The target is the ligand-binding protein SH3 from Affinibrenneria salicis.

Target sequence: MPKAAHAVQEGDGTLQYVVVKSHRSEYPEPVIPNKGEPVSIGEKYQGPEGWEGWYFCTAPGQASGWGPEQVIERFDDATGRAREDYSARELDVDEGDILTAATTLNGWVWCSRPCRSEAGWVPLANLSPLRE

Starting antibody Fv, numbered sequentially along each chain: VH: EVQLQQSGPELVQPGASVKISCKTSGYNFTYSAIHWVKQSHGKSLEWIGGILIAFDYVSYKQSFKDKATLTVDKSSSTAYMELNSLTSEDSAVYYCATQGFRYWGQGTLVTVSA VL: DILLTQSPAILSVSPGERVSFSCRASQSVYRALHWFQQRINGSPRLLIEYASKLQSGIPSRFSGSGSGTDFTLTINSVESEDIADYYCQQSFKEPYTFGSGTKLEIK

Backbone model:
């Protein structure tokens, strides 16, 4: 069960997007900490995309992945706790795909495919809102 | 300043146990992690395991799960590693490290006599 | 387990020369690759964190580069105090692993 840190409906309830640029996950083993679990906190993301507030984190027994600062309760430079259930899973999408959005964090949107259980993060810049 | 002071060298007989201490100062011990690393003579470094102190959560490299036991005493800011059923293969220098691997103890030489 | 392969096993250079150490990971560790120096009878000393982040107190002649599977530590002008063993280490996932090391010799 993929989980976003927080599911938020804004405006007319459920937002839909069309994918305007494809995206492929580079992380086949996403980090998925449960609320209250310890996390090891690594470097802050510093890429050309300007995605602020992402840290390369590890949860017990898991590979490292990007976690948003909103989910991380920091104890010191290297150690913290997950404030909420979180999944770093990214969604593989192609141009023209229609997605349902749940929440947006730090330039990424937790999306799902309509009528499917598949969900994950997609860069906001790769999406355009569908208008009615 | 962060400091890790390990207990002194150990000369022990096969089959015995040894408990190495790592006394820390200069940072918040309870909200940190301690890692333990083995270095046999002429060989590379090998991660044994680590303890997330506030959570009492310990992880081990599989090959050390039946060899090493990691514990802490929060009141003295001291981490411990106990090695059991010692053999000549356990002769090595053992290190503790904290804040990831940014700060290291001075190492503890364990020699298992033949 | 993620294997880290360091090459060469021994580097022999003159003072003032530029030297590079190679570390190759058996799978991508992204930027979660770190470099350590260990002098004879000393503890490991962190030089570079997350591929390229020079640690406080480390001379600027040290630098690191790479991501994914191929990483390089560079000393741009070797000094006699740089005689040591150099190790790479990954923190991408447990068990954390170290490379076999490269010994630096000064002639």
């Amino acid at each position: 069960m993929p989980k976003a840190a927080h599911a938020v409906q804004e405006g007319d309830g459920t937002l839909q997007y069309v994918v305007v640029k494809s995206h492929r996950s580079e992380y086949p083993e996403p980090v998925i900490p449960n609320k209250g679990e310890p996390v090891s906190i690594g470097e802050k993301y510093q890429g050309p995309e300007g995605w602020e507030g992402w840290y390369f984190c590890t949860a017990p027994g898991q590979a490292s992945g990007w976690g948003p600062e909103q989910v991380i309760e920091r104890f010191d430079d290297a150690t913290g706790r997950a404030r909420e259930d979180y999944s770093a899973r990214e969604l593989d999408v192609d141009e023209g795909d229609i997605l349902t959005a749940a929440t947006t964090l730090n330039g990424w949107v937790w999306c799902s495919r309509p009528c499917r259980s598949e969900a994950g993060w997609v860069p906001l810049a790769n999406l355009s809102p569908l208008r009615e | 300043e962060v400091q890790l002071q390990q207990s002194g060298p150990e000369l022990v007989q096969p089959g015995a146990s040894v408990k190495i201490s790592c006394k820390t100062s200069g940072y918040n011990f309870t909200y940190s992690a301690i890692h333990w690393v083995k270095q046999s003579h002429g060989k590379s470094l090998e991660w044994i395991g680590g303890i997330l102190i506030a959570f009492d959560y310990v992880s081990y490299k599989q090959s050390f799960k039946d060899k090493a036991t990691l514990t802490v005493d929060k009141s003295s800011s001291t981490a411990y590693m106990e090695l059991n059923s010692l053999t000549s293969e356990d002769s090595a220098v053992y290190y503790c490290a904290t804040q990831g691997f940014r700060y290291w103890g001075q190492g503890t030489l364990v020699t298992v006599s033949a | 387990d993620i294997l880290l392969t360091q090459s060469p096993a021994i580097l022999s250079v003159s003072p003032g020369e530029r030297v590079s150490f190679s570390c190759r990971a058996s799978q991508s560790v992204y930027r979660a690759l770190h470099w350590f120096q260990q002098r004879i009878n000393g503890s490991p000393r962190l030089l570079i964190e997350y591929a390229s982040k020079l640690q406080s107190g480390i001379p600027s002649r040290f630098s690191g580069s790479g991501s994914g599977t191929d990483f390089t530590l560079t000393i741009n002008s070797v000094e006699s105090e740089d005689i040591a063993d150099y190790y790479c280490q990954q923190s991408f996932k447990e068990p954390y692993t170290f490379g076999s090391g490269t010994k630096l010799e000064i002639k």

Every structure here is predicted, and every statement about binding is inferred from those structures rather than measured.

The first design carries light Y30L in CDR-L1, where Tyr30 hydrogen-bonds to the backbone of target Glu26 and rests against target Tyr27 and Phe56. The mutation is predicted to weaken binding, so the starting antibody remains the baseline. No reliable pose emerges, but leucine has neither ring nor hydroxyl, and the site may need both.

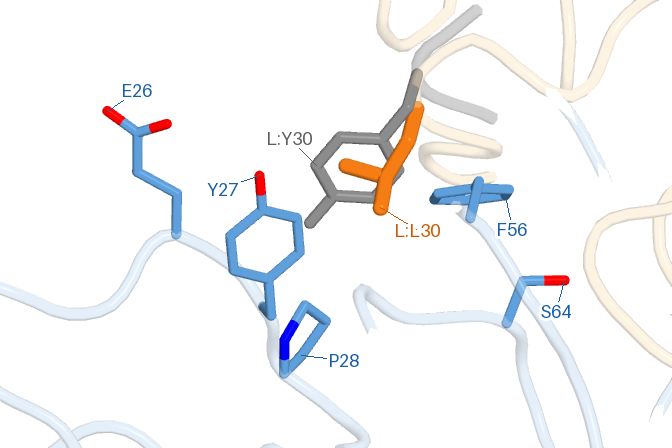
Light Y30L, with the old side chain gray, the new one orange, and target residues including Glu26, Tyr27 and Phe56 blue. Throughout, dashed lines are the polar contacts of just the one model drawn; the text counts only contacts that most of the models share.

Light S91N changes a CDR-L3 serine that only grazes target Thr58 and Ser64. Binding is predicted to strengthen, and this design becomes the baseline. Asn91 merely brushes target Ser64, so the contacts do not explain the gain.

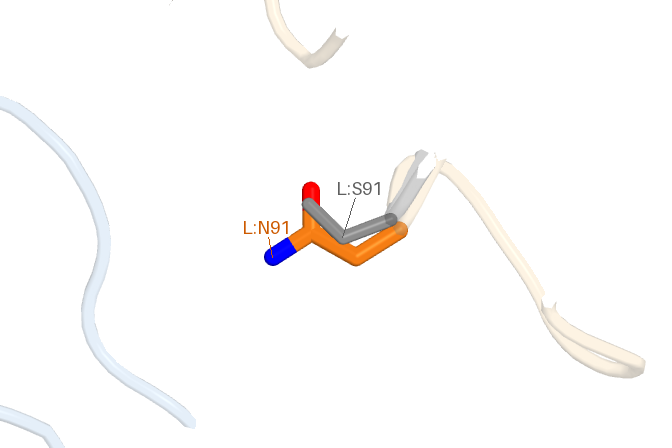
Light S91N, with no target residue near enough to draw.

Next door, light F92Q replaces a phenylalanine that lies against target Phe56, Ala63 and Ser64 and hydrogen-bonds to that serine through its backbone. The mutation is predicted to weaken binding greatly and is dropped. The complex cannot be modelled with confidence, though a flexible amide is plausibly a poor substitute for the ring's broad nonpolar face.

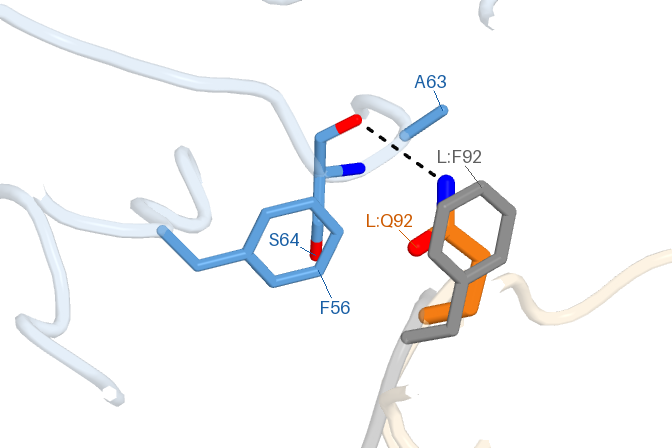
Light F92Q beside target Phe56, Ala63 and Ser64.

Light Y30N returns to the tyrosine that reaches the target's Glu26 backbone and touches its Glu26, Tyr27 and Phe56. Predicted binding weakens, and the baseline stands. Asn30 still meets both aromatic residues and hydrogen-bonds to target Tyr27, but it appears too short to preserve the link to Glu26.

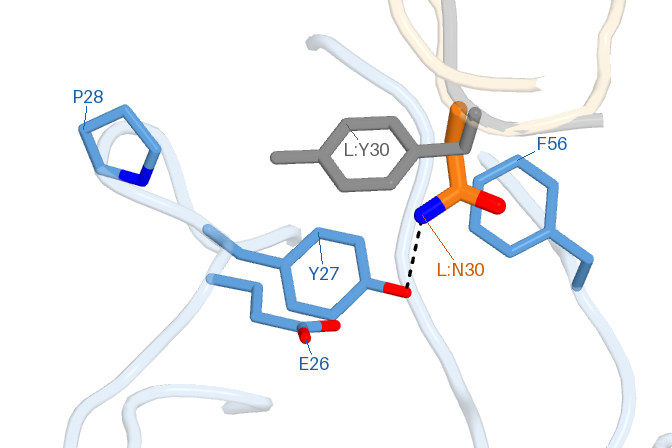
Light Y30N with target Glu26, Tyr27, Pro28 and Phe56.

In CDR-L2, light K53L removes a lysine that forms a salt bridge with target Glu43. Binding is predicted to stay about the same, and Lys53 is retained. Leucine makes only glancing contact with the glutamate, which suggests that this salt bridge adds little, perhaps because light Arg31 also pairs with that charge.

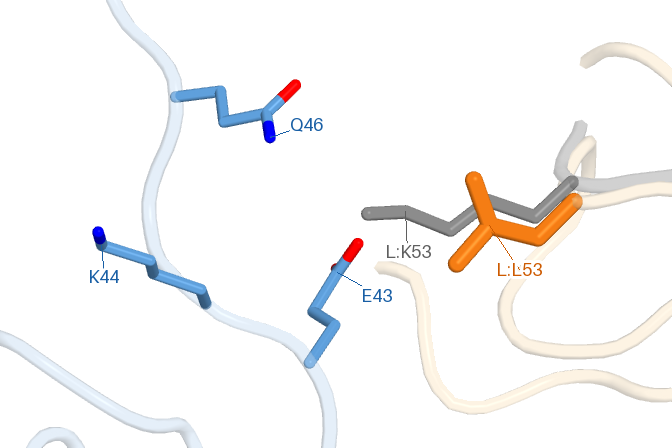
Light K53L near target Glu43, Lys44 and Gln46.

Heavy L52Y enlarges a CDR-H2 leucine that sits against target Pro38. This mutation is predicted to strengthen binding and joins the baseline. Tyr52 spans target Pro38 and Pro60, and aromatic faces generally pair well with proline rings. Elsewhere, heavy Phe55 gains contact with target Glu37, heavy Gln99 hydrogen-bonds to target Asp76, and light Glu94 bonds to the backbone of target Gly61. The benefit may therefore combine local packing with a wider settling of the interface.

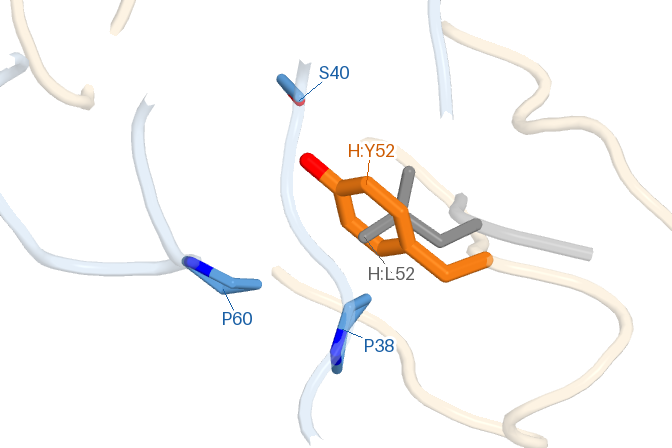
Heavy L52Y with target Pro38, Ser40 and Pro60.

The next design, heavy Y31H, alters the CDR-H1 ring that leans on target Phe75. Predicted binding is essentially unchanged, so the baseline keeps tyrosine. His31 holds the contact and adds a hydrogen bond to the Phe75 backbone, while the bond from heavy Gln99 to target Asp76 disappears. Gain and loss may cancel.

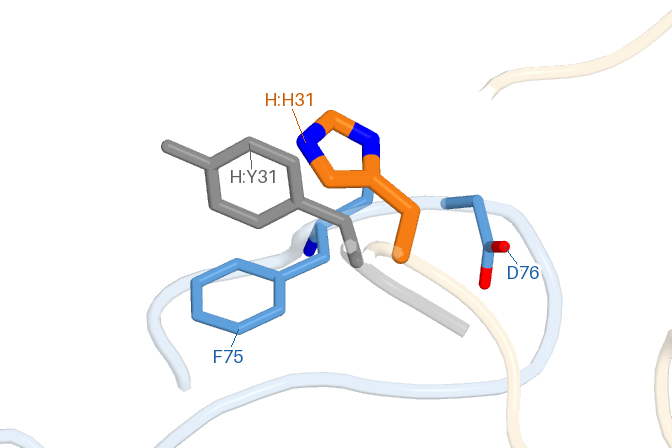
Heavy Y31H beside target Phe75 and Asp76.

Light F92R puts arginine in place of the ring that covers target Phe56, Ala63 and Ser64. Binding is predicted to weaken sharply, and the design is set aside. Arg92 still touches Phe56 and Ser64, keeps the backbone hydrogen bonding and even adds a bond to the Ser64 backbone. However, it loses Ala63, while heavy Phe55 parts from target Glu37 and heavy Gln99 loses its bond to target Asp76. Taken with the glutamine result, this suggests that polar groups cannot replace the ring's nonpolar packing.

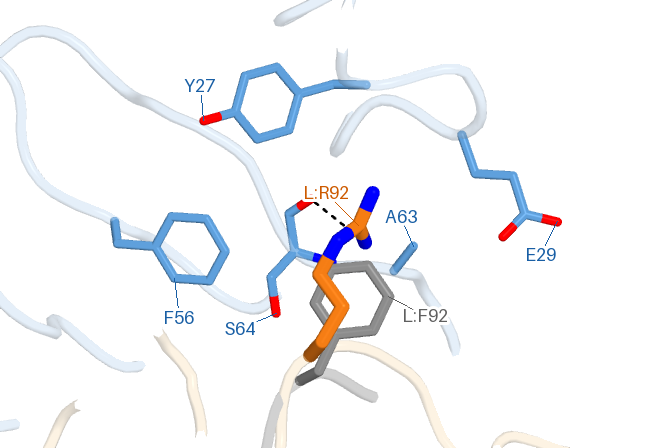
Light F92R among target Tyr27, Glu29, Phe56, Ala63 and Ser64.

Heavy F55M exchanges a CDR-H2 phenylalanine that contacts target Glu37, Pro38, Phe75 and Arg81. The prediction is stronger binding, which makes this design the baseline. Met55 gives up Glu37 but holds the rest. Heavy Tyr57 now reaches target Pro38, and the backbone of light Asn91 hydrogen-bonds to target Thr58. A slimmer, flexible nonpolar side chain may let the other loops seat more closely.

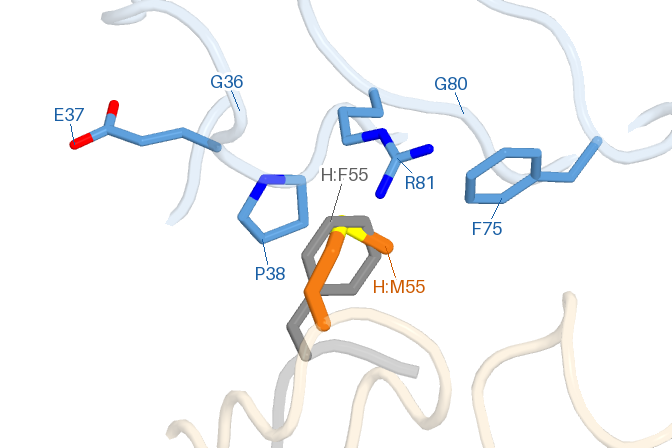
Heavy F55M with target residues including Glu37, Pro38, Phe75 and Arg81.

Light Y30G strips away the side chain that bonds to the target's Glu26 backbone and lies on its Tyr27 and Phe56. The mutation is predicted to weaken binding and is not kept. Gly30 has no lasting contact with the target. Light Phe92 picks up target Tyr27 and light Tyr96 meets target Thr58, apparently without making up for the missing tyrosine.

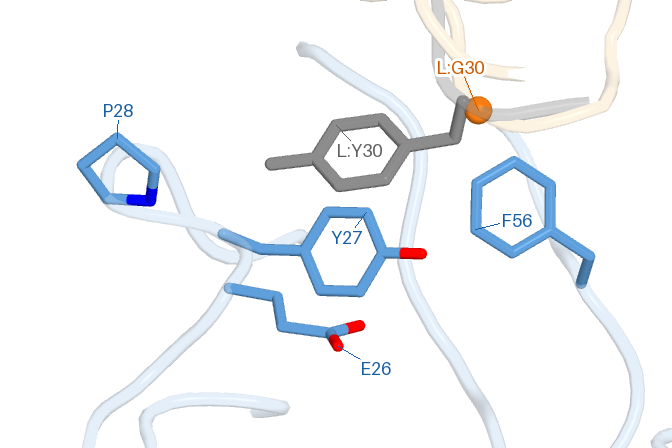
Light Y30G near target Glu26, Tyr27, Pro28 and Phe56.

Light Y50H changes a CDR-L2 tyrosine that lies over target Gly42 and Glu43. Little change in binding is predicted, and Tyr50 stays. Histidine covers the same residues, so a smaller ring seems sufficient on this stretch of strand.

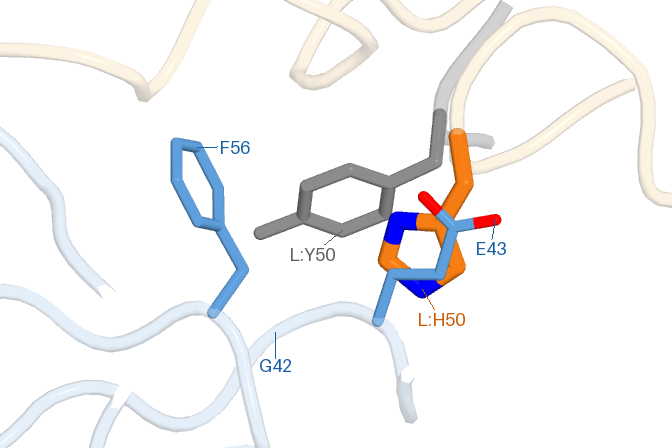
Light Y50H with target Gly42, Glu43 and Phe56.

Light N91S restores the original serine at a position whose backbone now hydrogen-bonds to target Thr58. Predicted binding holds about level, and the baseline retains Asn91. The serine's backbone bonds to target Ser64 instead. The earlier advantage of asparagine is not evident alongside the heavy-chain mutations, possibly because either residue now engages through its main chain.

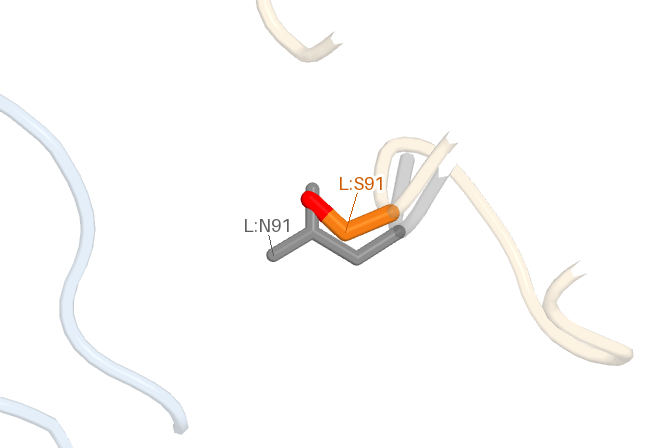
Light N91S, with no target residue within drawing range.

Light K93D reverses the charge of a CDR-L3 lysine that forms a salt bridge with target Glu29 and touches target Ala63. It is predicted to weaken binding severely, so lysine remains. There is no trustworthy pose from which to read contacts, but aspartate would probably turn attraction to Glu29 into repulsion.

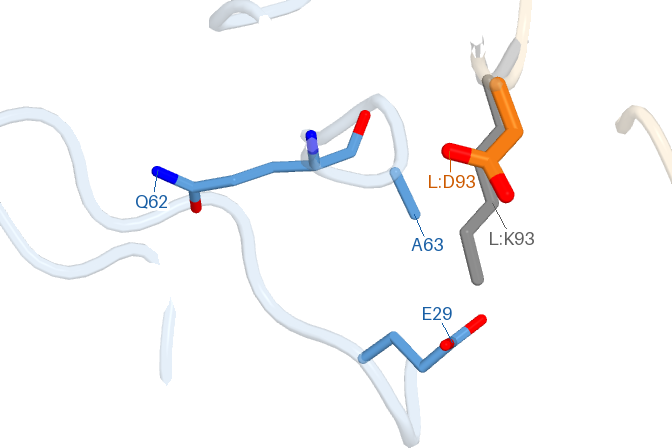
Light K93D laid onto the baseline pose, with target Glu29, Gln62 and Ala63.

In CDR-L1, light R31N shortens an arginine that lies along target Glu43 and forms a salt bridge with it. Weaker binding is predicted, and the baseline is unchanged. Asn31 hydrogen-bonds to the same glutamate, but a neutral amide likely offers less than charge pairing and a long packing surface together.

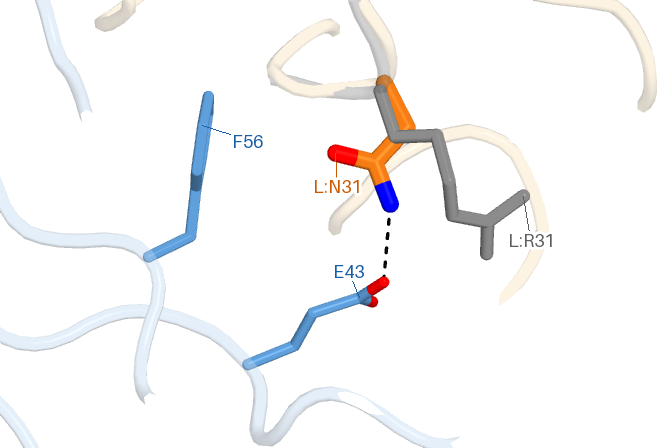
Light R31N beside target Glu43 and Phe56.

Light Y30W puts a larger ring where tyrosine bonds to the target's Glu26 backbone and contacts its Tyr27 and Phe56. The mutation is predicted to weaken binding greatly and is discarded. Trp30 keeps the aromatic contacts and reaches target Trp66, yet the Glu26 bond is gone. Since tryptophan costs more than glycine does, its bulk may also disturb the fit.

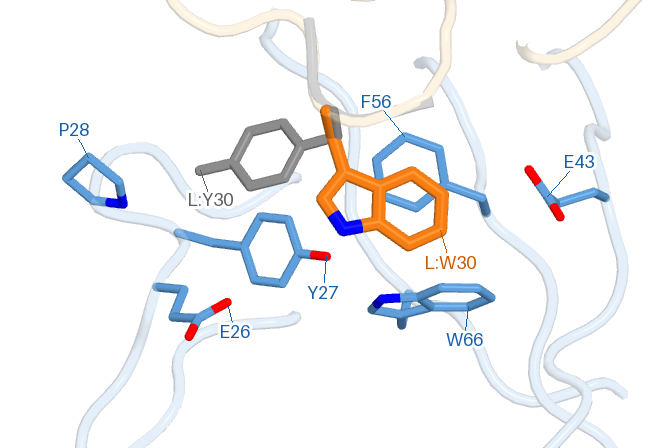
Light Y30W with target residues including Glu26, Tyr27, Phe56 and Trp66.

The best design combines light S91N, heavy L52Y and heavy F55M. It is predicted to bind far more strongly than the starting antibody, and its interface is modelled with confidence.

Final sequence: VH: EVQLQQSGPELVQPGASVKISCKTSGYNFTYSAIHWVKQSHGKSLEWIGGIYIAMDYVSYKQSFKDKATLTVDKSSSTAYMELNSLTSEDSAVYYCATQGFRYWGQGTLVTVSA VL: DILLTQSPAILSVSPGERVSFSCRASQSVYRALHWFQQRINGSPRLLIEYASKLQSGIPSRFSGSGSGTDFTLTINSVESEDIADYYCQQNFKEPYTFGSGTKLEIK

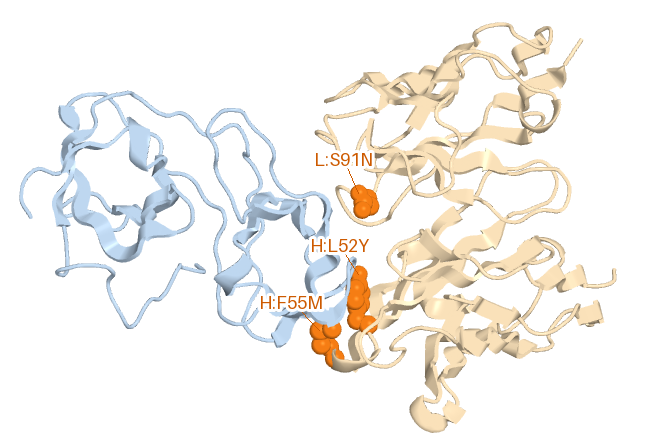
The whole final complex, with the target pale blue, the antibody pale orange and side chains that differ from the start as orange spheres.

Against this target, the predictions favor a light chain with Tyr30 and Phe92 against the surface around target Phe56. Position 30 seems to need a ring that can also hydrogen-bond to the target's Glu26 backbone, and position 92 a nonpolar face over target Ala63 and Ser64. Positive side chains are favored at light 31 and 93, opposite target Glu43 and Glu29 respectively. In the heavy chain, the predictions favor tyrosine at 52 across target Pro38 and Pro60, and a pliable methionine at 55 against target Pro38, Phe75 and Arg81.

Heavy 31 and light 50 tolerate histidine, light 53 tolerates leucine, and light 91 accepts serine or asparagine in the final setting. The changes to avoid are smaller or bulkier residues at light 30, polar or charged ones at light 92, loss of the charge at light 31, and an acid at light 93.